Reading the interface of a minibinder against a bacterial RNA methyltransferase

The target, a Xanthomonadaceae RNA methyltransferase or one domain of it: MSVSQRIRFVLVGTQHPGNIGAAARAMKTMGVSRLVLVAPERALDEDAYRRSAGAEDVLSQAPIFATLGEAVADCTLVIGCTARARRVALEELLPDEGAQRALAKAGEPAEVAFVFGRERTGLTNDELQLCHAADHNASDAESSSHTLAAAVQEVAYEVR

The 63-residue starting binder: MSLEKLARDFAEFLEENVKSKSELKIRERMLKKELRRVRKYPEEEREKAFREFIETQIDFIAN

Backbone model:
């Protein structure tokens, strides 16, 4: 099993199914496929599959959990990718630092998660408490529906 | 064509086509990192690798 197969990309509370599709496409473009969903606000639909554009297998294979704790229960490293991490005393990483730590951990027989929150509001404080570190690449609170997929793509680029 | 000209042309494309400031910052960071990465490749592979990265980004942005 390749090192990248021990690294998962977790989307928490995603509001728009199309953004899940775009994230799946961003992941597959970069050669990663382990997508995990936590409590998406709406079920995956035709818009999600249409926006996945060649990454439909990533969507169809993605497990869905009710809580973040369940989704990362077997992970020894959980990296929260959000600007909101500043309110919790977490180690902050640049994207290349987070990718380096994830690749080192995944080379050990261990599971690693990169966790992304809701499009405009990110991760809650309770969700951040499940994270061991934070990715400090969220620059502005101004985010659009397209920013989630780009953020996912950047992390995927760094780990591939 | 030089890697620097390719990078400048693509940076201009990003400024013209990416409306979100946050997305633009993310993609500009990836561009800079990819330029540094391909410079470590054998010279004969650099332009092809960089063009493939750029084409992938354009396809994602346009669709």
């Amino acid at each position: 099993m390749s090192v990248s197969q021990r690294i998962r990309f977790v989307l928490v509370g995603t509001q728009h199914p199309g953004n899940i599709g775009a994230a799946a496409r961003a992941m597959k473009t970069m050669g990663v496929s382990r997508l995990v969903l936590v409590a998406p606000e709406r079920a995956l639909d035709e818009d999600a599959y249409r926006r996945s554009a060649g990454a439909e297998d990533v969507l169809s294979q993605a497990p869905i959990f009710a809580t973040l704790g369940e989704a990362v229960a077997d992970c020894t490293l959980v990296i929260g990718c959000t600007a909101r991490a500043r309110r919790v005393a977490l180690e902050e990483l640049l994207p290349d630092e987070g990718a380096q730590r994830a690749l080192a951990k995944a080379g050990e027989p261990a599971e690693v998660a990169f966790v992304f929150g809701r499009e405009r509001t990110g991760l809650t404080n309770d969700e951040l408490q499940l994270c061991h570190a934070a990715d400090h690449n969220a620059s502005d609170a101004e985010s659009s529906s397209h920013t989630l997929a780009a953020a996912v793509q950047e992390v995927a680029y760094e780990v591939r | 064509m030089s890697l620097e000209k390719l990078a400048r042309d693509f940076a201009e494309f990003l400024e013209e086509n990416v409306k979100s400031k946050s997305e633009l910052k993310i993609r500009e960071r990836m561009l800079k990192k990819e330029l540094r990465r391909v410079r470590k490749y054998p010279e004969e592979e650099r332009e092809k690798a960089f063009r493939e990265f750029i084409e992938t980004q354009i396809d994602f942005i346009a669709n």

The site centred on a helical stretch of the target from T147 to E158, flanked by loop residues E142, S144, H146 and R160, with R25 and A26 on another helix. The binder laid its second helix along this surface, joined by F53, D59 and F60 from its third. All structures and binding changes here were computed by a model, and none was measured. Each candidate was built on, and compared with, the best design up to that point, called the parent sequence.

Candidate 1. E23K and E34M changed two glutamates in the binder's second helix. E23 had rested against target A150, while E34 had packed on and hydrogen-bonded to target Y157 and formed a salt bridge with R160. With these mutations, the binder was predicted to bind far less tightly. The model could not place it reliably. Losing the polar anchor at 34 may have contributed, but the two effects could not be separated.

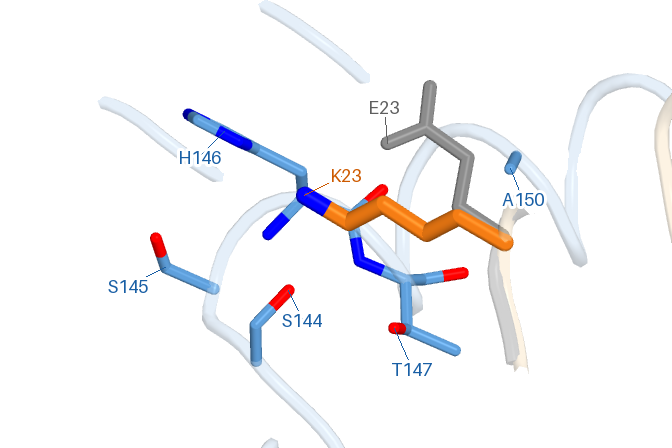
E23K laid onto the parent's pose near target T147 and A150, with the old side chain gray, the new one orange and target residues blue. Throughout, dashed lines are the polar contacts of just the one model drawn; the text follows the consensus of the predictions, so the two can differ.

Candidate 2. K33R lengthened a second-helix side chain that had packed against target E158 and paired with its charge. The thing to know about K33R is that it strengthened the predicted interaction. Arginine kept the salt bridge and now packed on target Y157; binder M30 also reached target Q153, while binder R29 left target N137. The broad, flat guanidinium group probably suited a spot offering both an acid and an aromatic ring. K33R was carried forward.

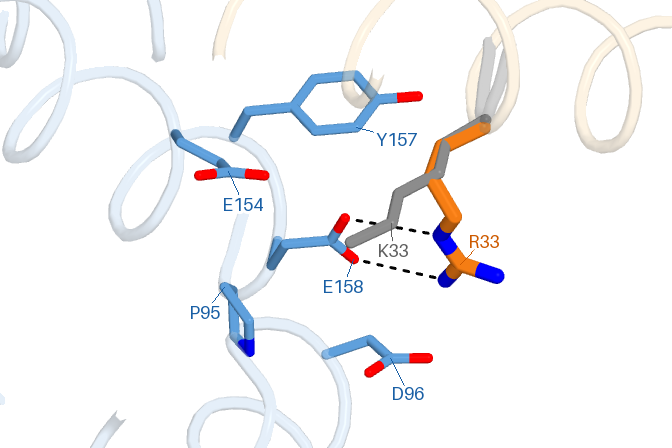
K33R with target D96, Y157 and E158.

Candidate 3. R27Y replaced a second-helix arginine that had hydrogen-bonded to target Q153. If tested, it should come out far behind the parent sequence, according to the model. Tyrosine still bonded to Q153, and binder Q57 and F60 reached that residue too, but binder S20 lost target T147 and F60 lost target A149. A rigid ring may have shifted how the binder sat.

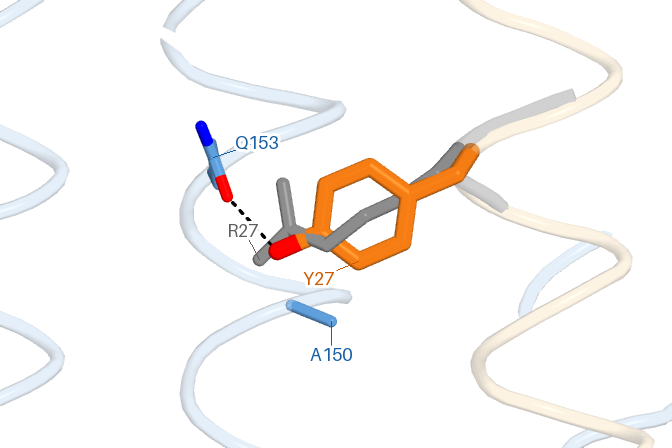
R27Y with target A150 and Q153.

Candidate 4. E34M and R37D altered neighbouring turns of the second helix. Both old residues had packed on and hydrogen-bonded to target Y157; E34 had paired with target R160, and R37 with target E158, despite lying near the like-charged R160. Relative to the parent sequence, the pair weakened the predicted association. M34 kept only packing on Y157, D37 kept only hydrogen bonding to it, and binder E23 left target A150. The lost salt bridges probably outweighed any relief from repulsion.

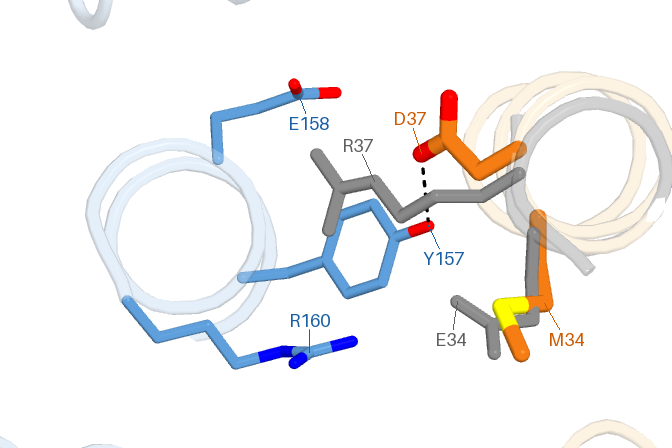
E34M and R37D with target Y157, E158 and R160.

Candidate 5. S20D put an acid in the loop before the binder's second helix, where serine had hydrogen-bonded to target T147. With S20D, the binder appeared in the model to bind less tightly. Aspartate kept that bond and added one to target S144, so the contacts did not explain the decline. Shedding water from a charged group might have cost more than the bonding repaid.

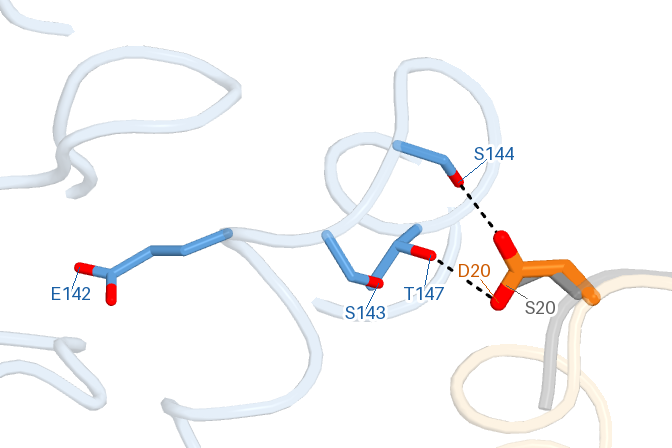
S20D with target S144 and T147.

Candidate 6. K21Q removed a charge at the start of the binder's second helix, where the backbone had hydrogen-bonded to target E142. This mutation left the predicted interaction about where it was. Glutamine only grazed E142, and binder R33 picked up a salt bridge with target D96. Either the changes cancelled or neither mattered much, and the parent sequence was kept.

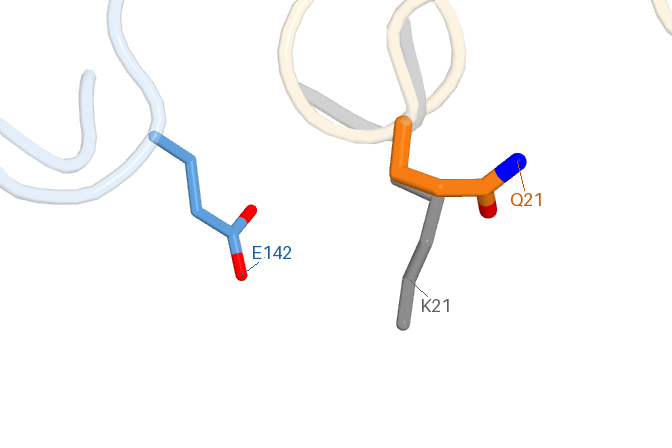
K21Q with target E142.

Candidate 7. S20L and F60Y changed the binder's loop serine, bonded to target T147, and a third-helix phenylalanine lying against target R25, A26 and A149. In a test, the pair would be expected to finish roughly level with the parent sequence. Leucine merely brushed T147, and binder E34 lost its salt bridge with target R160. Tyrosine stayed on R25 and A26 and hydrogen-bonded to R25 and the backbone of target A22. Gains may have offset losses, and neither mutation was retained.

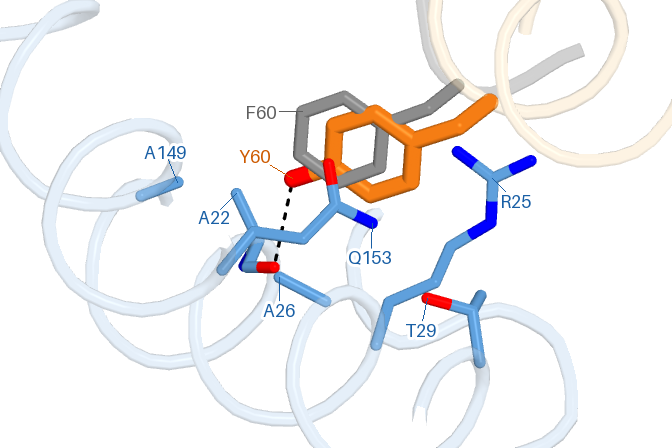
F60Y with target A22, R25, A26 and A149.

Candidate 8. R27K kept the positive charge of the binder arginine that had hydrogen-bonded to target Q153. Compared with the parent sequence, it weakened the computed association. Lysine preserved the bond, and binder R33 even gained contact with target D96, so the contacts offered no clear cause. Since tyrosine had also kept the bond, arginine's particular shape and reach seemed to matter beyond either charge or bonding.

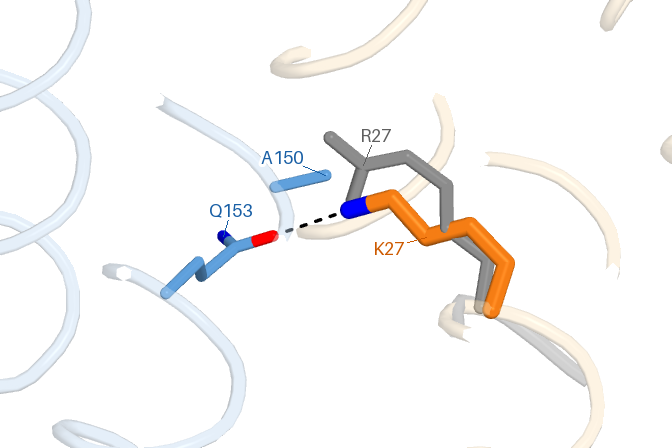
R27K with target A150 and Q153.

Candidate 9. K21R returned to the binder lysine whose backbone had bonded to target E142. With K21R, the binder was predicted to bind about as tightly as before. Arginine made no lasting target contact, although binder K25 paired with target D140. Together with K21Q, this suggested a tolerant position at the rim. The parent sequence stayed.

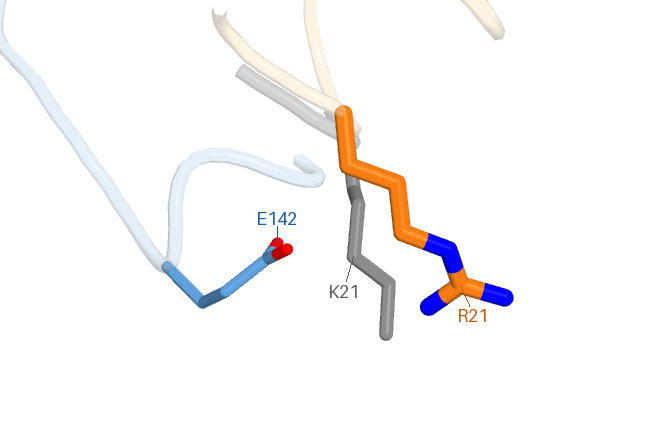
K21R with target E142.

Candidate 10. M30D and E34D placed short acids in the middle of the binder's second helix. M30 had lain across target Q153, E154 and Y157, and E34 had engaged target Y157 and R160. The main point about this pair is that it greatly weakened the predicted interaction. No dependable pose emerged. Aspartate at 30 would trade nonpolar packing for a charge beside target E154, and at 34 might fall short of its partners; either could have been responsible.

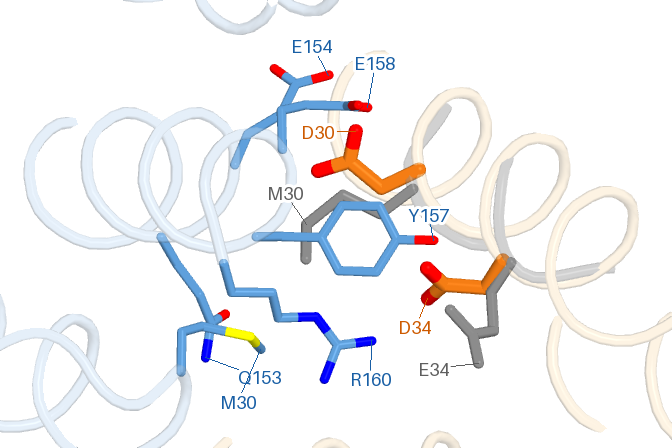
M30D and E34D laid onto the parent's pose, with target Q153, E154, Y157 and R160.

Candidate 11. K5E reversed a charge in the binder's first helix that had no steady target contact, and Q57L replaced a third-helix glutamine that had only skimmed target M30 and Q153. If tested, the pair was predicted to come out far ahead of the parent sequence. Neither new residue touched the target more than before, but binder R27 settled on target A150, R33 paired with target D96, and F60 packed on target Q153. The last two contacts had also appeared in candidates that gained nothing. Leucine may have firmed up the helical bundle, or glutamate improved its charge balance, but the credit could not be divided. Both mutations were carried forward.

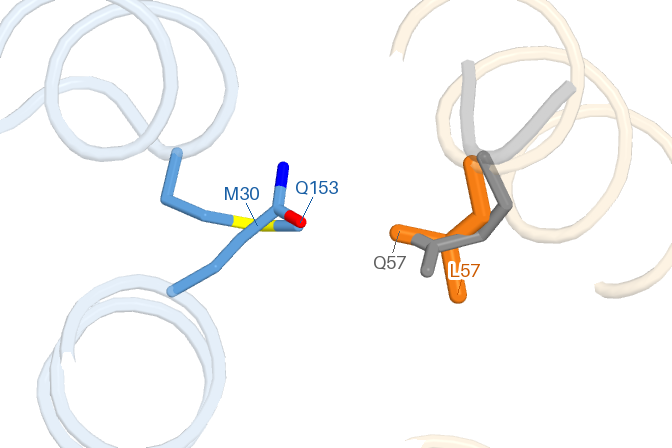
Q57L with target M30 and Q153.

Candidate 12. I26T and R27Q changed adjacent second-helix residues. I26 had nestled against target A150, A151 and E154, while R27 had covered A150 and bonded to Q153. Relative to the parent sequence, they sharply weakened the modelled association, leaving the binder's position uncertain. Small alanines leave room for a nonpolar partner, which the shorter, polar threonine probably supplied poorly, though losing the arginine could also account for the result.

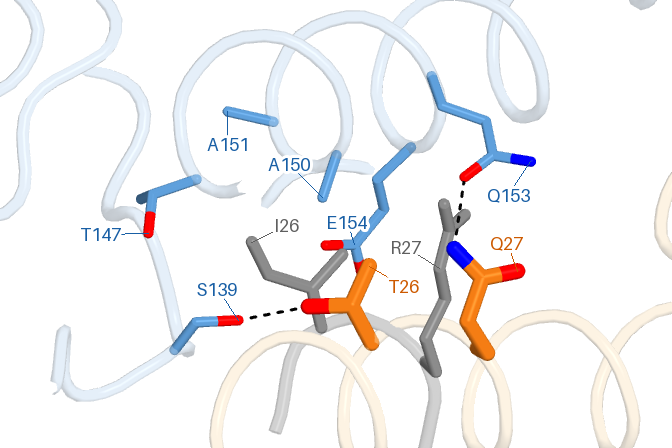
I26T and R27Q with target A150, A151, Q153 and E154.

Candidate 13. R27N and R37T shortened two binder arginines, the first touching target A150 and Q153, the second lying on target Y157 near R160. With these mutations, predicted binding was far looser, and the model settled on no trustworthy arrangement. Both replacements probably lacked the reach to maintain the old packing, though their separate costs were unknown.

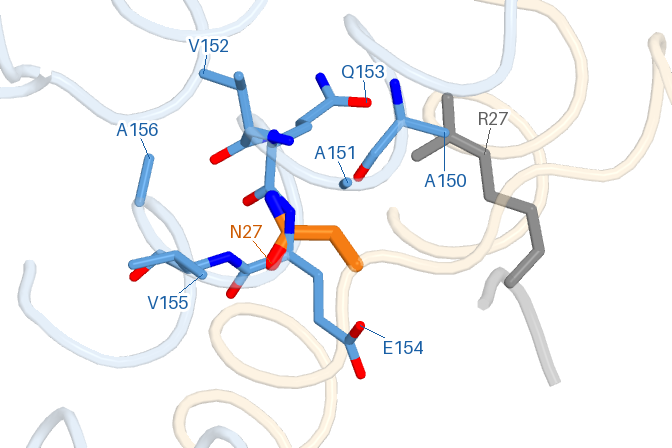
R27N laid onto the parent's pose, with target A150, Q153 and E154.

Candidate 14. S22F and R27Y introduced two rings into the second helix. S22 had lightly touched target D140, E142 and T147, and R27 had engaged target A150 and Q153. What stood out was a large weakening of the predicted interaction. F22 packed on target A138, S139 and T147, and Y27 kept the arginine's partners, but binder S20 lost target T147 and binder M30 lost target Q153. R27Y alone had done similarly on an earlier parent sequence, so S22F need not have been at fault.

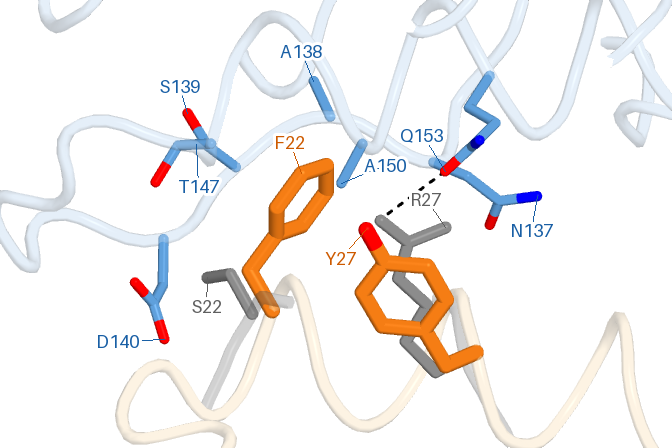
S22F and R27Y with target A138, S139, T147, A150 and Q153.

Candidate 15. R29S trimmed a second-helix arginine that had packed on target N137 and formed a salt bridge with E154. Put to a test, it would be expected to fall behind the parent sequence. Serine hardly reached target A138 and E154, and contacts shifted along the helix, with binder R33 no longer packing on target Y157. The long cation had probably both countered the acid and helped hold the helix in register.

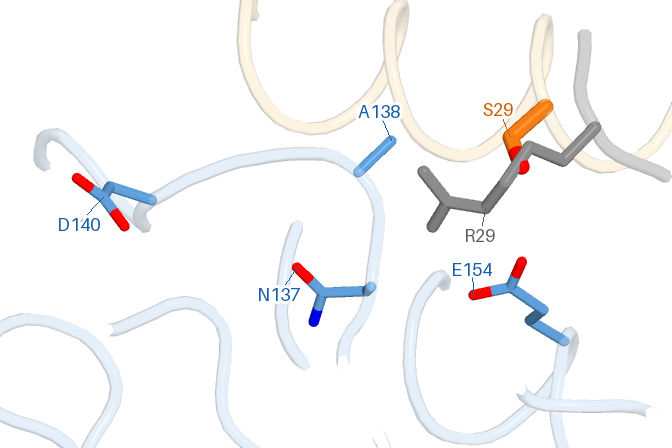
R29S with target N137, A138 and E154.

Candidate 16. S20D and E55Q changed the binder serine bonded to target T147 and a third-helix glutamate with no lasting target contact. Against the parent sequence, they did not appreciably alter the predicted association. D20 again bonded to target S144 and T147, binder S22 bonded to target S143, and Q55 stayed clear. E55Q or the newer parent sequence may have offset the earlier cost of S20D. Neither mutation was kept.

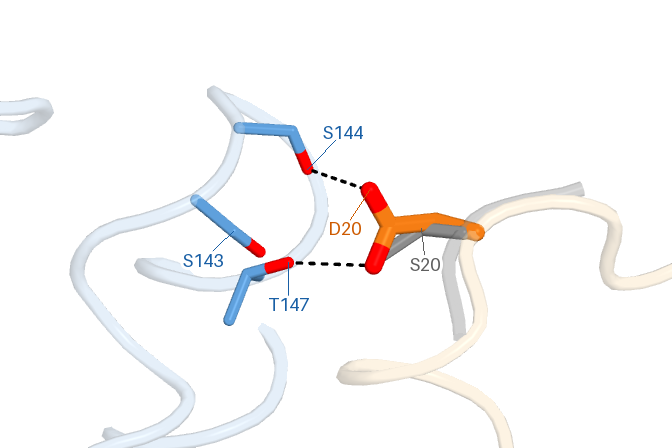
S20D with target S143, S144 and T147.

Candidate 17. M30K and F60Q made two nonpolar binder residues polar. M30 had covered target Q153, E154 and Y157, and F60 had packed on target R25, A26 and Q153, with backbone hydrogen bonding to R25. With both mutations, the binder was computed to bind far less tightly, and no reliable pose was found. Stripping nonpolar surface from two helices at once was the likely cause, although neither mutation was tried alone.

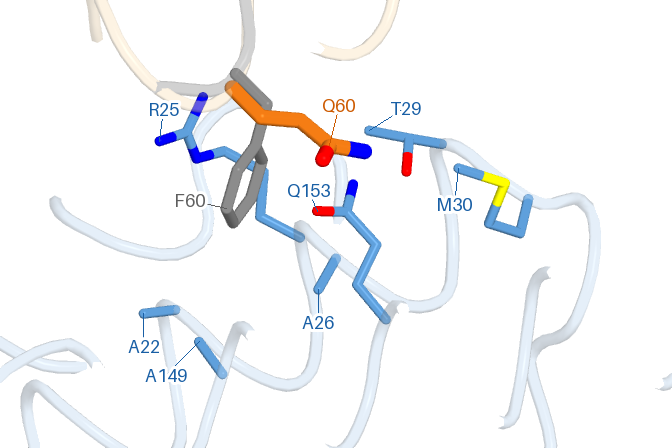
F60Q laid onto the parent's pose, with target R25, A26 and Q153.

The best design overall was candidate 11, carrying K5E, K33R and Q57L. It had a confidently modelled interface and was predicted to bind far better than the start.

Its sequence: MSLEELARDFAEFLEENVKSKSELKIRERMLKRELRRVRKYPEEEREKAFREFIETLIDFIAN

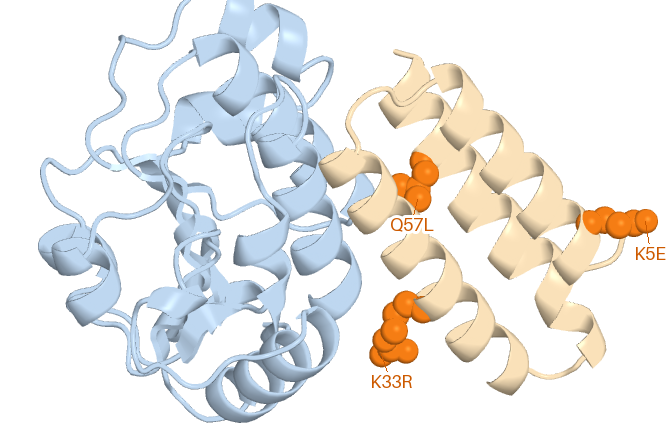
The final complex, with the target pale blue, the binder pale orange and side chains that differ from the start as orange spheres.

The predictions favored a nonpolar centre bordered by long charged side chains. In the binder, I26 covered target A150 and A151, M30 and F53 met target Y157, and an aromatic ring at 60 lay on target R25 and A26. Single mutations supported arginine at binder 27 for target Q153, at 29 for target E154, and at 33 for target Y157 and E158. Evidence from pairs favored keeping binder E34 and R37 around Y157, and adopting E5 with L57. Binder position 21 was tolerant, and 20 offered no predicted gain.

The predictions argued against replacing binder R27, shortening the side chains that reached target E154 and Y157, or putting polar groups at binder 26, 30 and 60, although those three were changed only alongside other mutations. Extra hydrogen bonds at the rim were not enough to improve predicted binding.